# Minibinder variants against a putative transcriptional regulator

The target is a putative transcriptional regulator from Pseudomonadota.

Target sequence: MEIYDKVRIMREVNQWSQEDMAEKMGMSVTGYAKIERGQSNIHYDKLVQLAKIFNISLSDLISVDEKKPTWYFRENNTQNIQANYYATDEAILLELEKTKLVLDNAQDLIKIKDELISQKENEIKALKEIINLLKEKNI

Starting binder: SHLSPEEQKALEEKQVDRGAYAFKVFKRYADESESESDKNAIERLAIAFFANLFRAIGLNLTEEQIILTLVILARMDSEEGLKDALRQIIKIFQ

Backbone model:
Amino acid sequence: MEIYDKVRIMREVNQWSQEDMAEKMGMSVTGYAKIERGQSNIHYDKLVQLAKIFNISLSDLISVDEKKPTWYFRENNTQNIQANYYATDEAILLELEKTKLVLDNAQDLIKIKDELISQKENEIKALKEIINLLKEKNI
Amino acid sequence: SHLSPEEQKALEEKQVDRGAYAFKVFKRYADESESESDKNAIERLAIAFFANLFRAIGLNLTEEQIILTLVILARMDSEEGLKDALRQIIKIFQ
Repeated sequence: MEIYDKVRIMREVNQWSQEDMAEKMGMSVTGYAKIERGQSNIHYDKLVQLAKIFNISLSDLISVDEKKPTWYFRENNTQNIQANYYATDEAILLELEKTKLVLDNAQDLIKIKDELISQKENEIKALKEIINLLKEKNI
Repeated sequence: SHLSPEEQKALEEKQVDRGAYAFKVFKRYADESESESDKNAIERLAIAFFANLFRAIGLNLTEEQIILTLVILARMDSEEGLKDALRQIIKIFQ
């Protein structure tokens, strides 16, 4: 993936126009548009400026050799997807196992929070009963 | 610490809206890409974006927790589903 593709993606993600980016970069709209089309060389100072504007590391912007993916953008609606991941690489399998563990912990936290909600609902009910008793005596 | 509870909630809702929109854009580019190397690059940009999104509301999630966020978001089938999932994730890590 070329740097100019990453620049376009990050602009769109932030909901900025090319005019907005040109202003942020201190350049003409035509000059900026050439950057996104890959028709302009990007000097190192412009790369640093882009990284700051997008609030990402320079390494993320300029890197061309990406690791194999973890699973986070792919459809995961079937057990066959999990089996395919397990057939590819030990590093992928380890990261999937870590993700499953984190997911299980998050599900446990949800259950604990649901129990706490139930306890708070019971407390509110008890407090409402006390308030009603006080109203009957103090009206 | 410098924000009222109302200001903090408004900031969180702004980041929820930004996150839902950003996820849809990242997913569209990843789905349209035929190159695994390009999909990987888009995924790294998404990790960086969401790390900063959570940091903007005072949350310093690990890369694994951000990957979990993306896994959960990938299962949502509507924009409101994306927003609700983000609100729930923010509550869990506060």

Every structure here is predicted, and every effect reflects how a model rates the interface, so nothing is measured.

## Helices 1 and 2 and the target's N-terminal helix

The first mutant, E43Y/L45R, alters helix 2 of the starting binder, the initial template. E43 rests on target F73, and L45 on target K6, I9 and M10. The modelled interface deteriorates sharply, and no reliable binding mode emerges. A charge in place of leucine probably suits this largely nonpolar patch poorly, though the tyrosine may contribute.

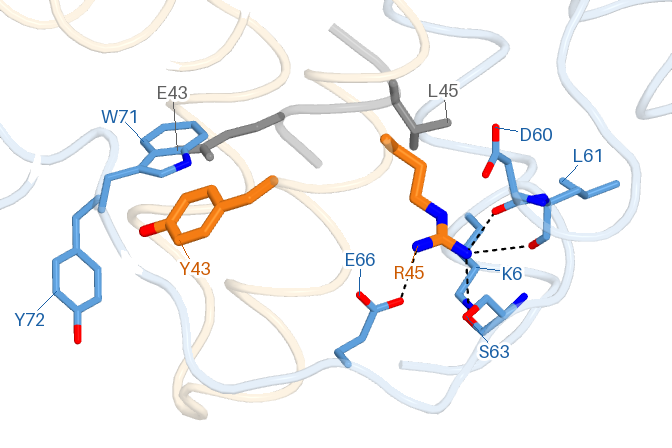
L45R and E43Y near target K6, D60, W71 and Y72, with old side chains gray, new ones orange and target residues blue. In every panel, a dashed line is a polar contact in that particular model; a bond that most other predictions lack is treated as absent in the text.

In F49H/R75K, F49 of helix 2 touches target V13, while R75 of helix 3 has no lasting partner. The mutant ranks lower. H49 meets target M10 and V13, and K75 remains free. The more polar ring may be a poorer match for these hydrophobic side chains.

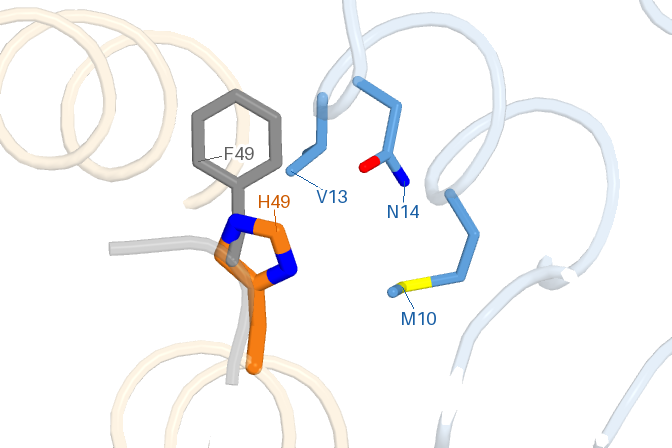
F49H beside target M10, V13 and N14.

E43D/F49K shortens the acid lying on target F73 and replaces the ring on target V13. The calculation strongly disfavors it and cannot place the binder with confidence. The cost of burying lysine against valine is a plausible cause.

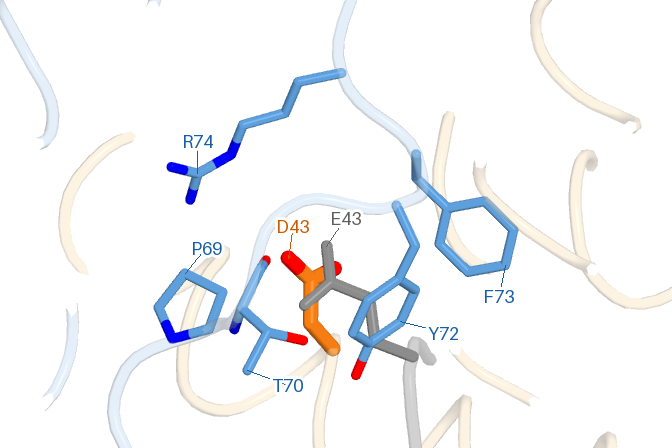
E43D, overlaid on the template's pose, near target T70, Y72 and F73.

F26D/I67V changes a helix 1 ring that contacts target I9, M10, V13 and F73, and a helix 3 residue that grazes target T70 and W71. It ranks far lower, and its placement is uncertain. Aspartate, small and charged, presumably cannot fill that hydrophobic cluster.

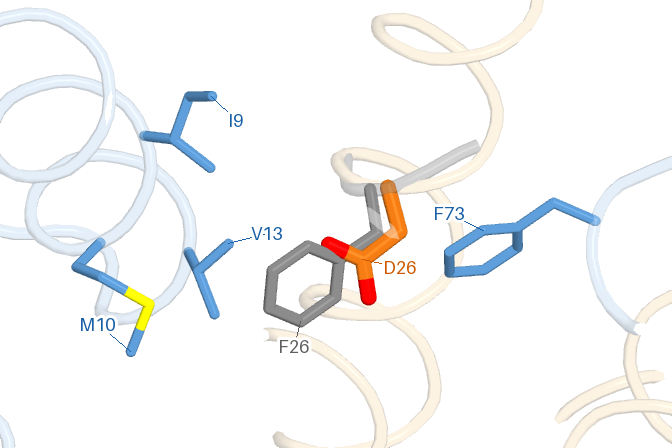
F26D, overlaid on the template's pose, among target I9, M10, V13 and F73.

D38V/R44A removes two charges from helix 2. D38 lies against target M1 and hydrogen-bonds to its backbone, while R44 forms a salt bridge with target D60 and touches target E66. The modelled interface deteriorates. The binder shifts, V38 keeps only the packing on M1, and A44 loses contact. Either lost polar link could be responsible.

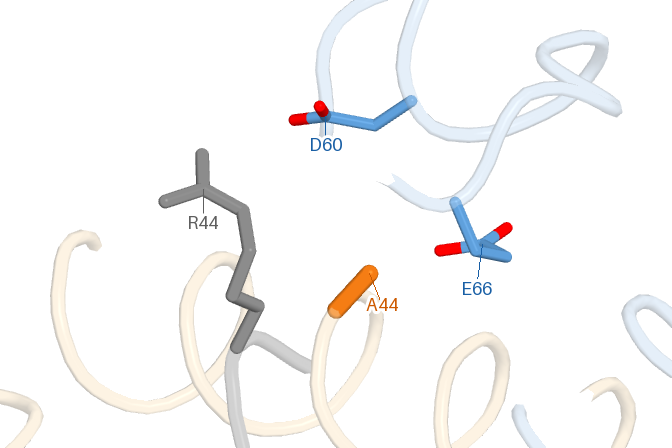
R44A with target D60 and E66.

E36K/L68E changes residues of helices 2 and 3 that make no regular contact. This mutant ranks lower. In an altered pose, K36 reaches target P69 and F73, and E68 brushes target R74. Binder F23 and A30 both lose target F73, which may outweigh the gains.

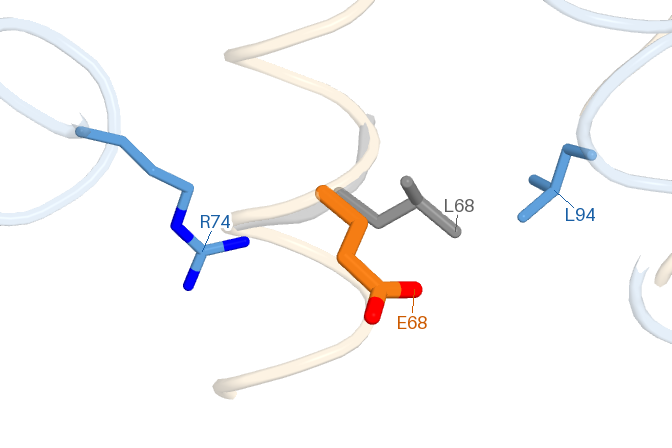
L68E near target R74 and L94, with the template overlaid on the mutant's pose.

Y21H/F49Y exchanges two rings: Y21 of helix 1 lies on target V13 and Q15, and F49 shares V13. The pair is disfavored. H21 keeps its partners and adds a hydrogen bond to the backbone of target E12, and Y49 stays on V13. Possible costs are the added hydroxyl at a nonpolar site and the approach of binder D31 to the like-charged target E75.

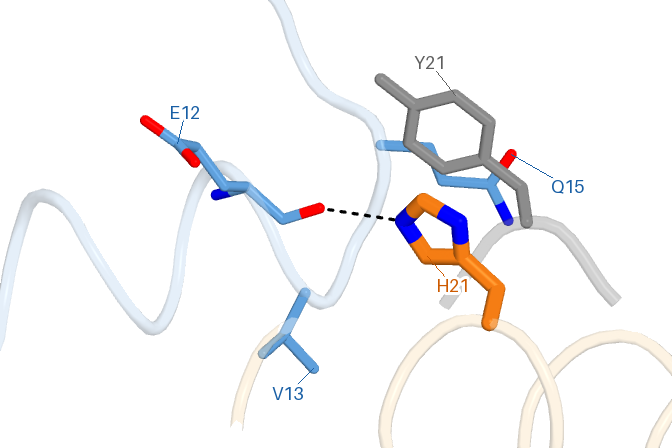
Y21H with target E12, V13 and Q15.

F26M/A46Y replaces the ring in the hydrophobic cluster and enlarges a helix 2 alanine that touches target F73. The modelled interface deteriorates greatly, leaving no dependable pose. Tyrosine may crowd F73, or flexible methionine may be a poor substitute for the flat ring.

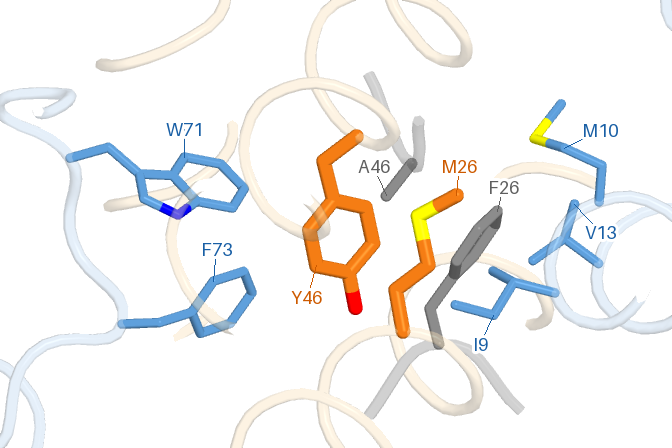
F26M and A46Y with target I9, M10, V13, W71 and F73.

## Helix 3 and the target's long loop

L70M/M76Q alters helix 3 and the loop after it, where neither residue steadily touches the target. The mutant ranks higher and becomes the template. The binder repositions, and although M70 has no stable partner, Q76 hydrogen-bonds to target D89. Binder Q65 now meets target L96 and T99, and binder I72 meets target I92. The gain probably comes from engaging this additional target helix.

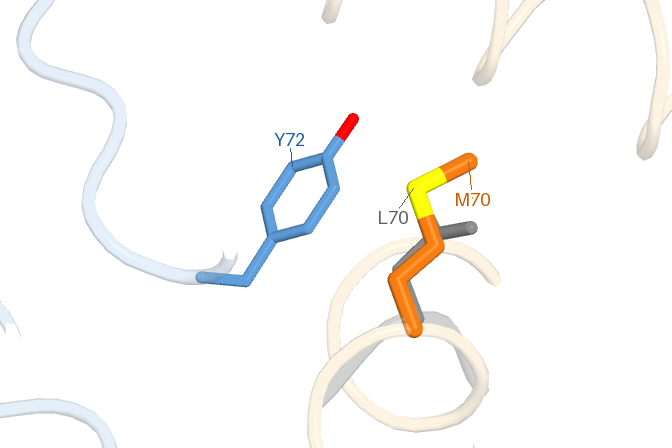
L70M near target Y72, with the preceding binder overlaid on the mutant's pose.

E43M/R44Y acts on the new pose, in which E43 hydrogen-bonds to target T70 and R44 sits near the like-charged target K68. The calculation disfavors it. M43 lies on target T70 and W71, while Y44 only skims the loop. Losing the hydrogen bond may cost more than relieving the repulsion returns.

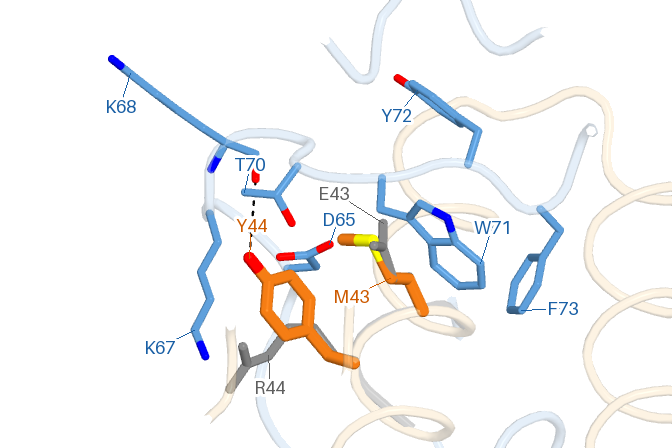
E43M and R44Y with target D65, K68, T70 and W71.

R44Y/F49M repeats the change beside target K68 and replaces the ring on target V13. It ranks far lower. Yet Y44 contacts target K67 and hydrogen-bonds to the backbone of K68, and M49 retains V13, so the contacts do not explain the size of the drop. Comparison with the previous mutant suggests that phenylalanine matters at position 49.

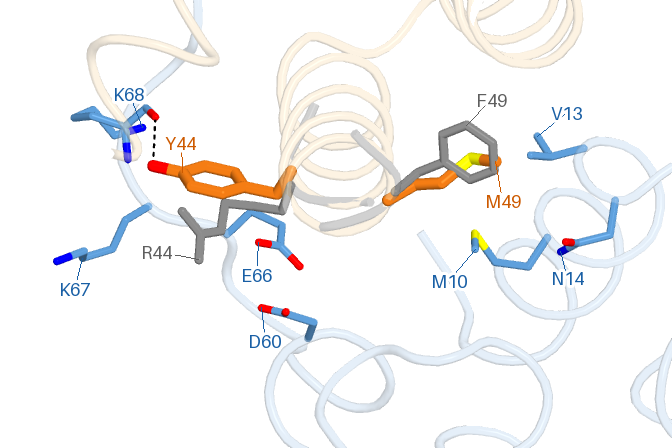
R44Y and F49M with target M10, V13, K67 and K68.

F26N/L45R changes the residues that together cover target K6, I9, M10 and V13. The result is strongly disfavored, with no trustworthy pose. As with the earlier polar replacements at these positions, lost hydrophobic packing is the likely reason.

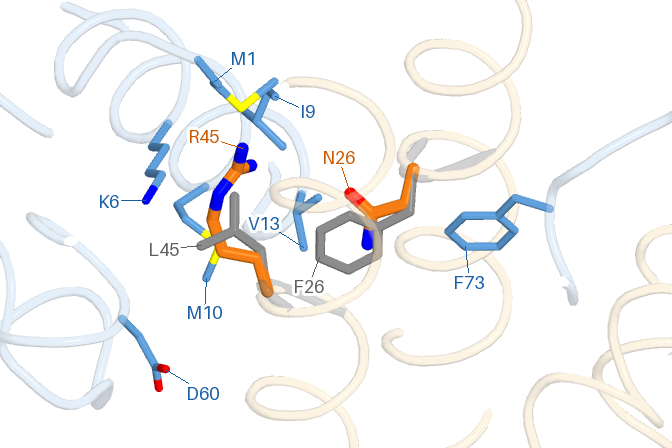
L45R and F26N, overlaid on the template's pose, near target K6, I9, M10 and V13.

In A46L/L68Y, A46 has no steady contact in this template, whereas L68 nestles among target Y86, I92 and L96. The modelled interface deteriorates. L46 reaches target F73, but the binder moves, Y68 disengages, and binder Q65 and I72 lose contacts with the target helix. Either larger side chain may be too bulky for the template's pose.

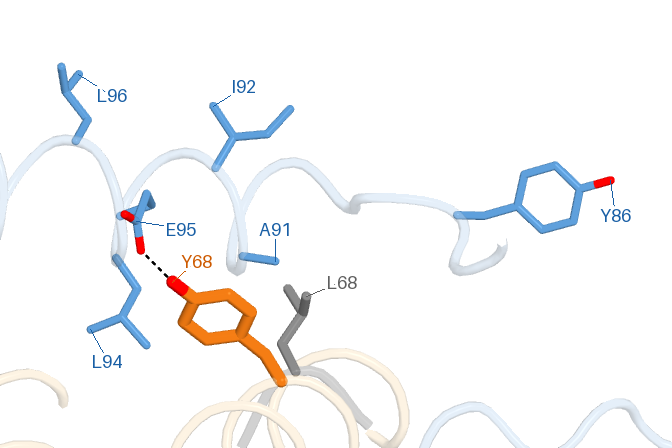
L68Y with target Y86, I92, E95 and L96.

Y29S/R75L alters helices 1 and 3. Y29 covers target I9 and hydrogen-bonds to target E12. R75 pairs with target D89 and bonds to the backbone of target A83, Y86 and T88. The mutant ranks much lower. In a shifted pose, S29 keeps only I9 and L75 just reaches target T78, suggesting that polar anchoring matters at one or both sites.

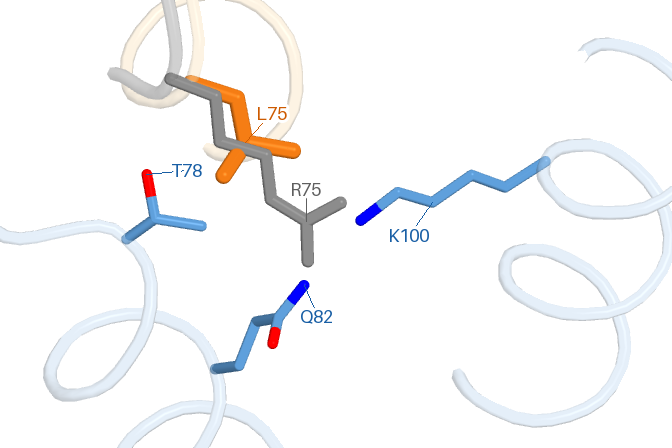
R75L near target T78, Q82 and K100, with the template overlaid on the mutant's pose.

E43A/I72L trims the acid bonded to target T70 and reshapes a helix 3 side chain lying on target I92 and L93. The modelled interface improves, and both changes pass into the template. A43 touches target Y72, L72 adds target D89 to its partners, and binder K27 gains target F73. Alanine may let the loop settle differently, or leucine may fit the helix better; no mutant separates the two.

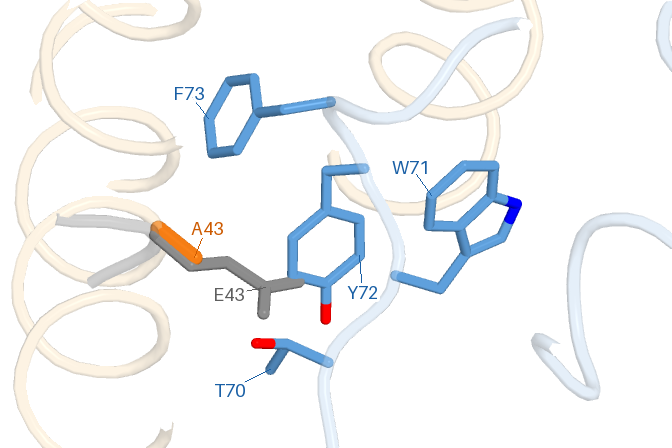
E43A with target T70, W71, Y72 and F73.

## Helix 2 and the rim of the interface

Y21I/R44K changes the ring now resting on target Q15 alone and the arginine that again pairs with target D60. The ranking is essentially unchanged, and the template stays. I21 keeps Q15, while K44 makes only glancing contact with target D60, S63 and E66. Neither the ring nor a firm salt bridge seems essential here.

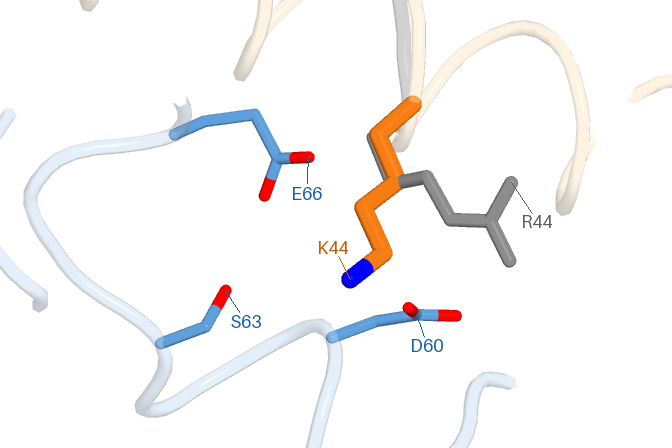
R44K with target D60, S63 and E66.

R44T/L45Y replaces the same arginine and the leucine on target K6 and M10. The calculation disfavors the pair. T44 has no steady partner, whereas Y45 spreads to target M1 and I56 and hydrogen-bonds to target K6 and the backbone of target D60 and L61. Binder N40 and A41 lose packing, so the larger ring may gain its contacts at its neighbors' expense.

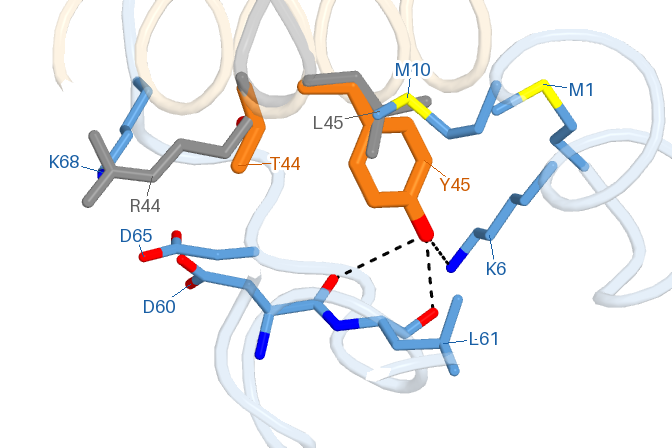
L45Y and R44T with target M1, K6, M10, D60 and L61.

R44S/Q88E shortens the partner of target D60 and charges a helix 4 residue lying on target L93. The mutant ranks about level with the template, which is retained. S44 hydrogen-bonds to target E66, and E88 stays on L93. The salt bridge again appears replaceable.

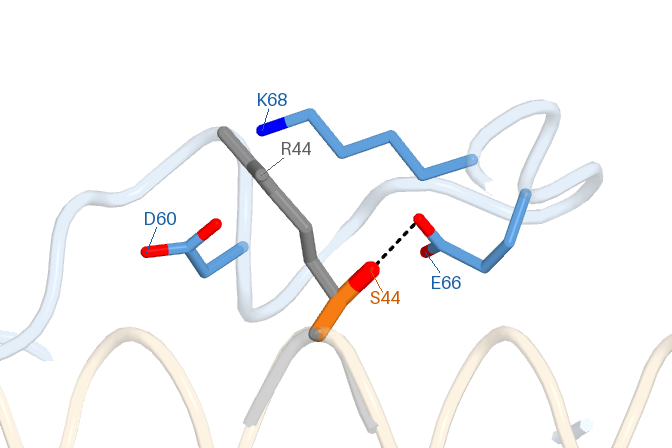
R44S with target D60, E66 and K68.

Y21S/A41Y shrinks the residue on target Q15 and enlarges the helix 2 alanine on target M1. It ranks lower. S21 scarcely reaches Q15, Y41 adds target K6 and V64, and binder K27 loses target F73. Reduced packing at position 21 or crowding at position 41 could account for this.

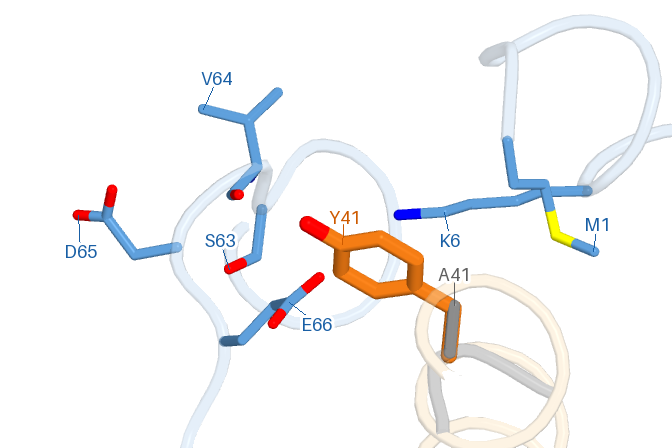
A41Y with target M1, K6 and V64.

## The whole interface

The best design carries E43A/L70M/I72L/M76Q. It ranks far above the start, and its interface is predicted with confidence.

Final binder: SHLSPEEQKALEEKQVDRGAYAFKVFKRYADESESESDKNAIARLAIAFFANLFRAIGLNLTEEQIILTMVLLARQDSEEGLKDALRQIIKIFQ

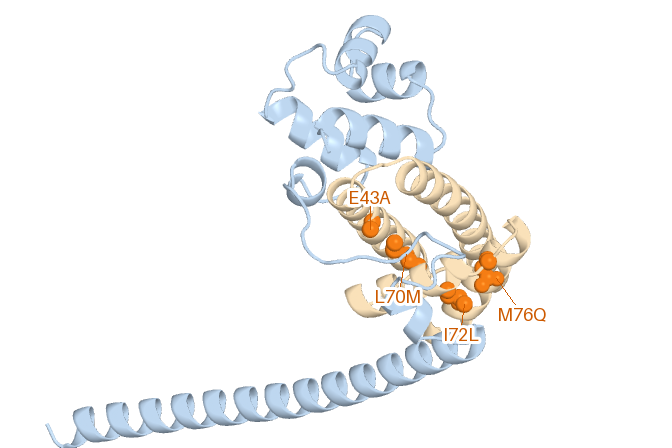
The final complex, with the target pale blue, the binder pale orange and the side chains that differ from the start as orange spheres.

The predictions favor a hydrophobic core of binder F26, L45 and F49 against target I9, M10 and V13, bordered by Y29 and D38, which hydrogen-bond to target E12 and M1. Every mutant altering that core ranks lower, even with nonpolar or aromatic replacements, although each carries two changes. Small side chains are favored at binder positions 41, 43 and 46, while position 44 accepts lysine or serine and position 21 accepts isoleucine.

The predictions also favor a second contact area on the target helix beginning at D89. Binder L68 and L72 supply aliphatic packing around target I92, L93 and L96, and binder R75 and Q76 offer a positive charge and a hydrogen bond to D89. Binder M70 lies against target Y72 and F73 in the loop. The changes to avoid, by this calculation, are polar or charged groups in the core, added bulk at closely fitted positions, and removal of the polar anchors around them.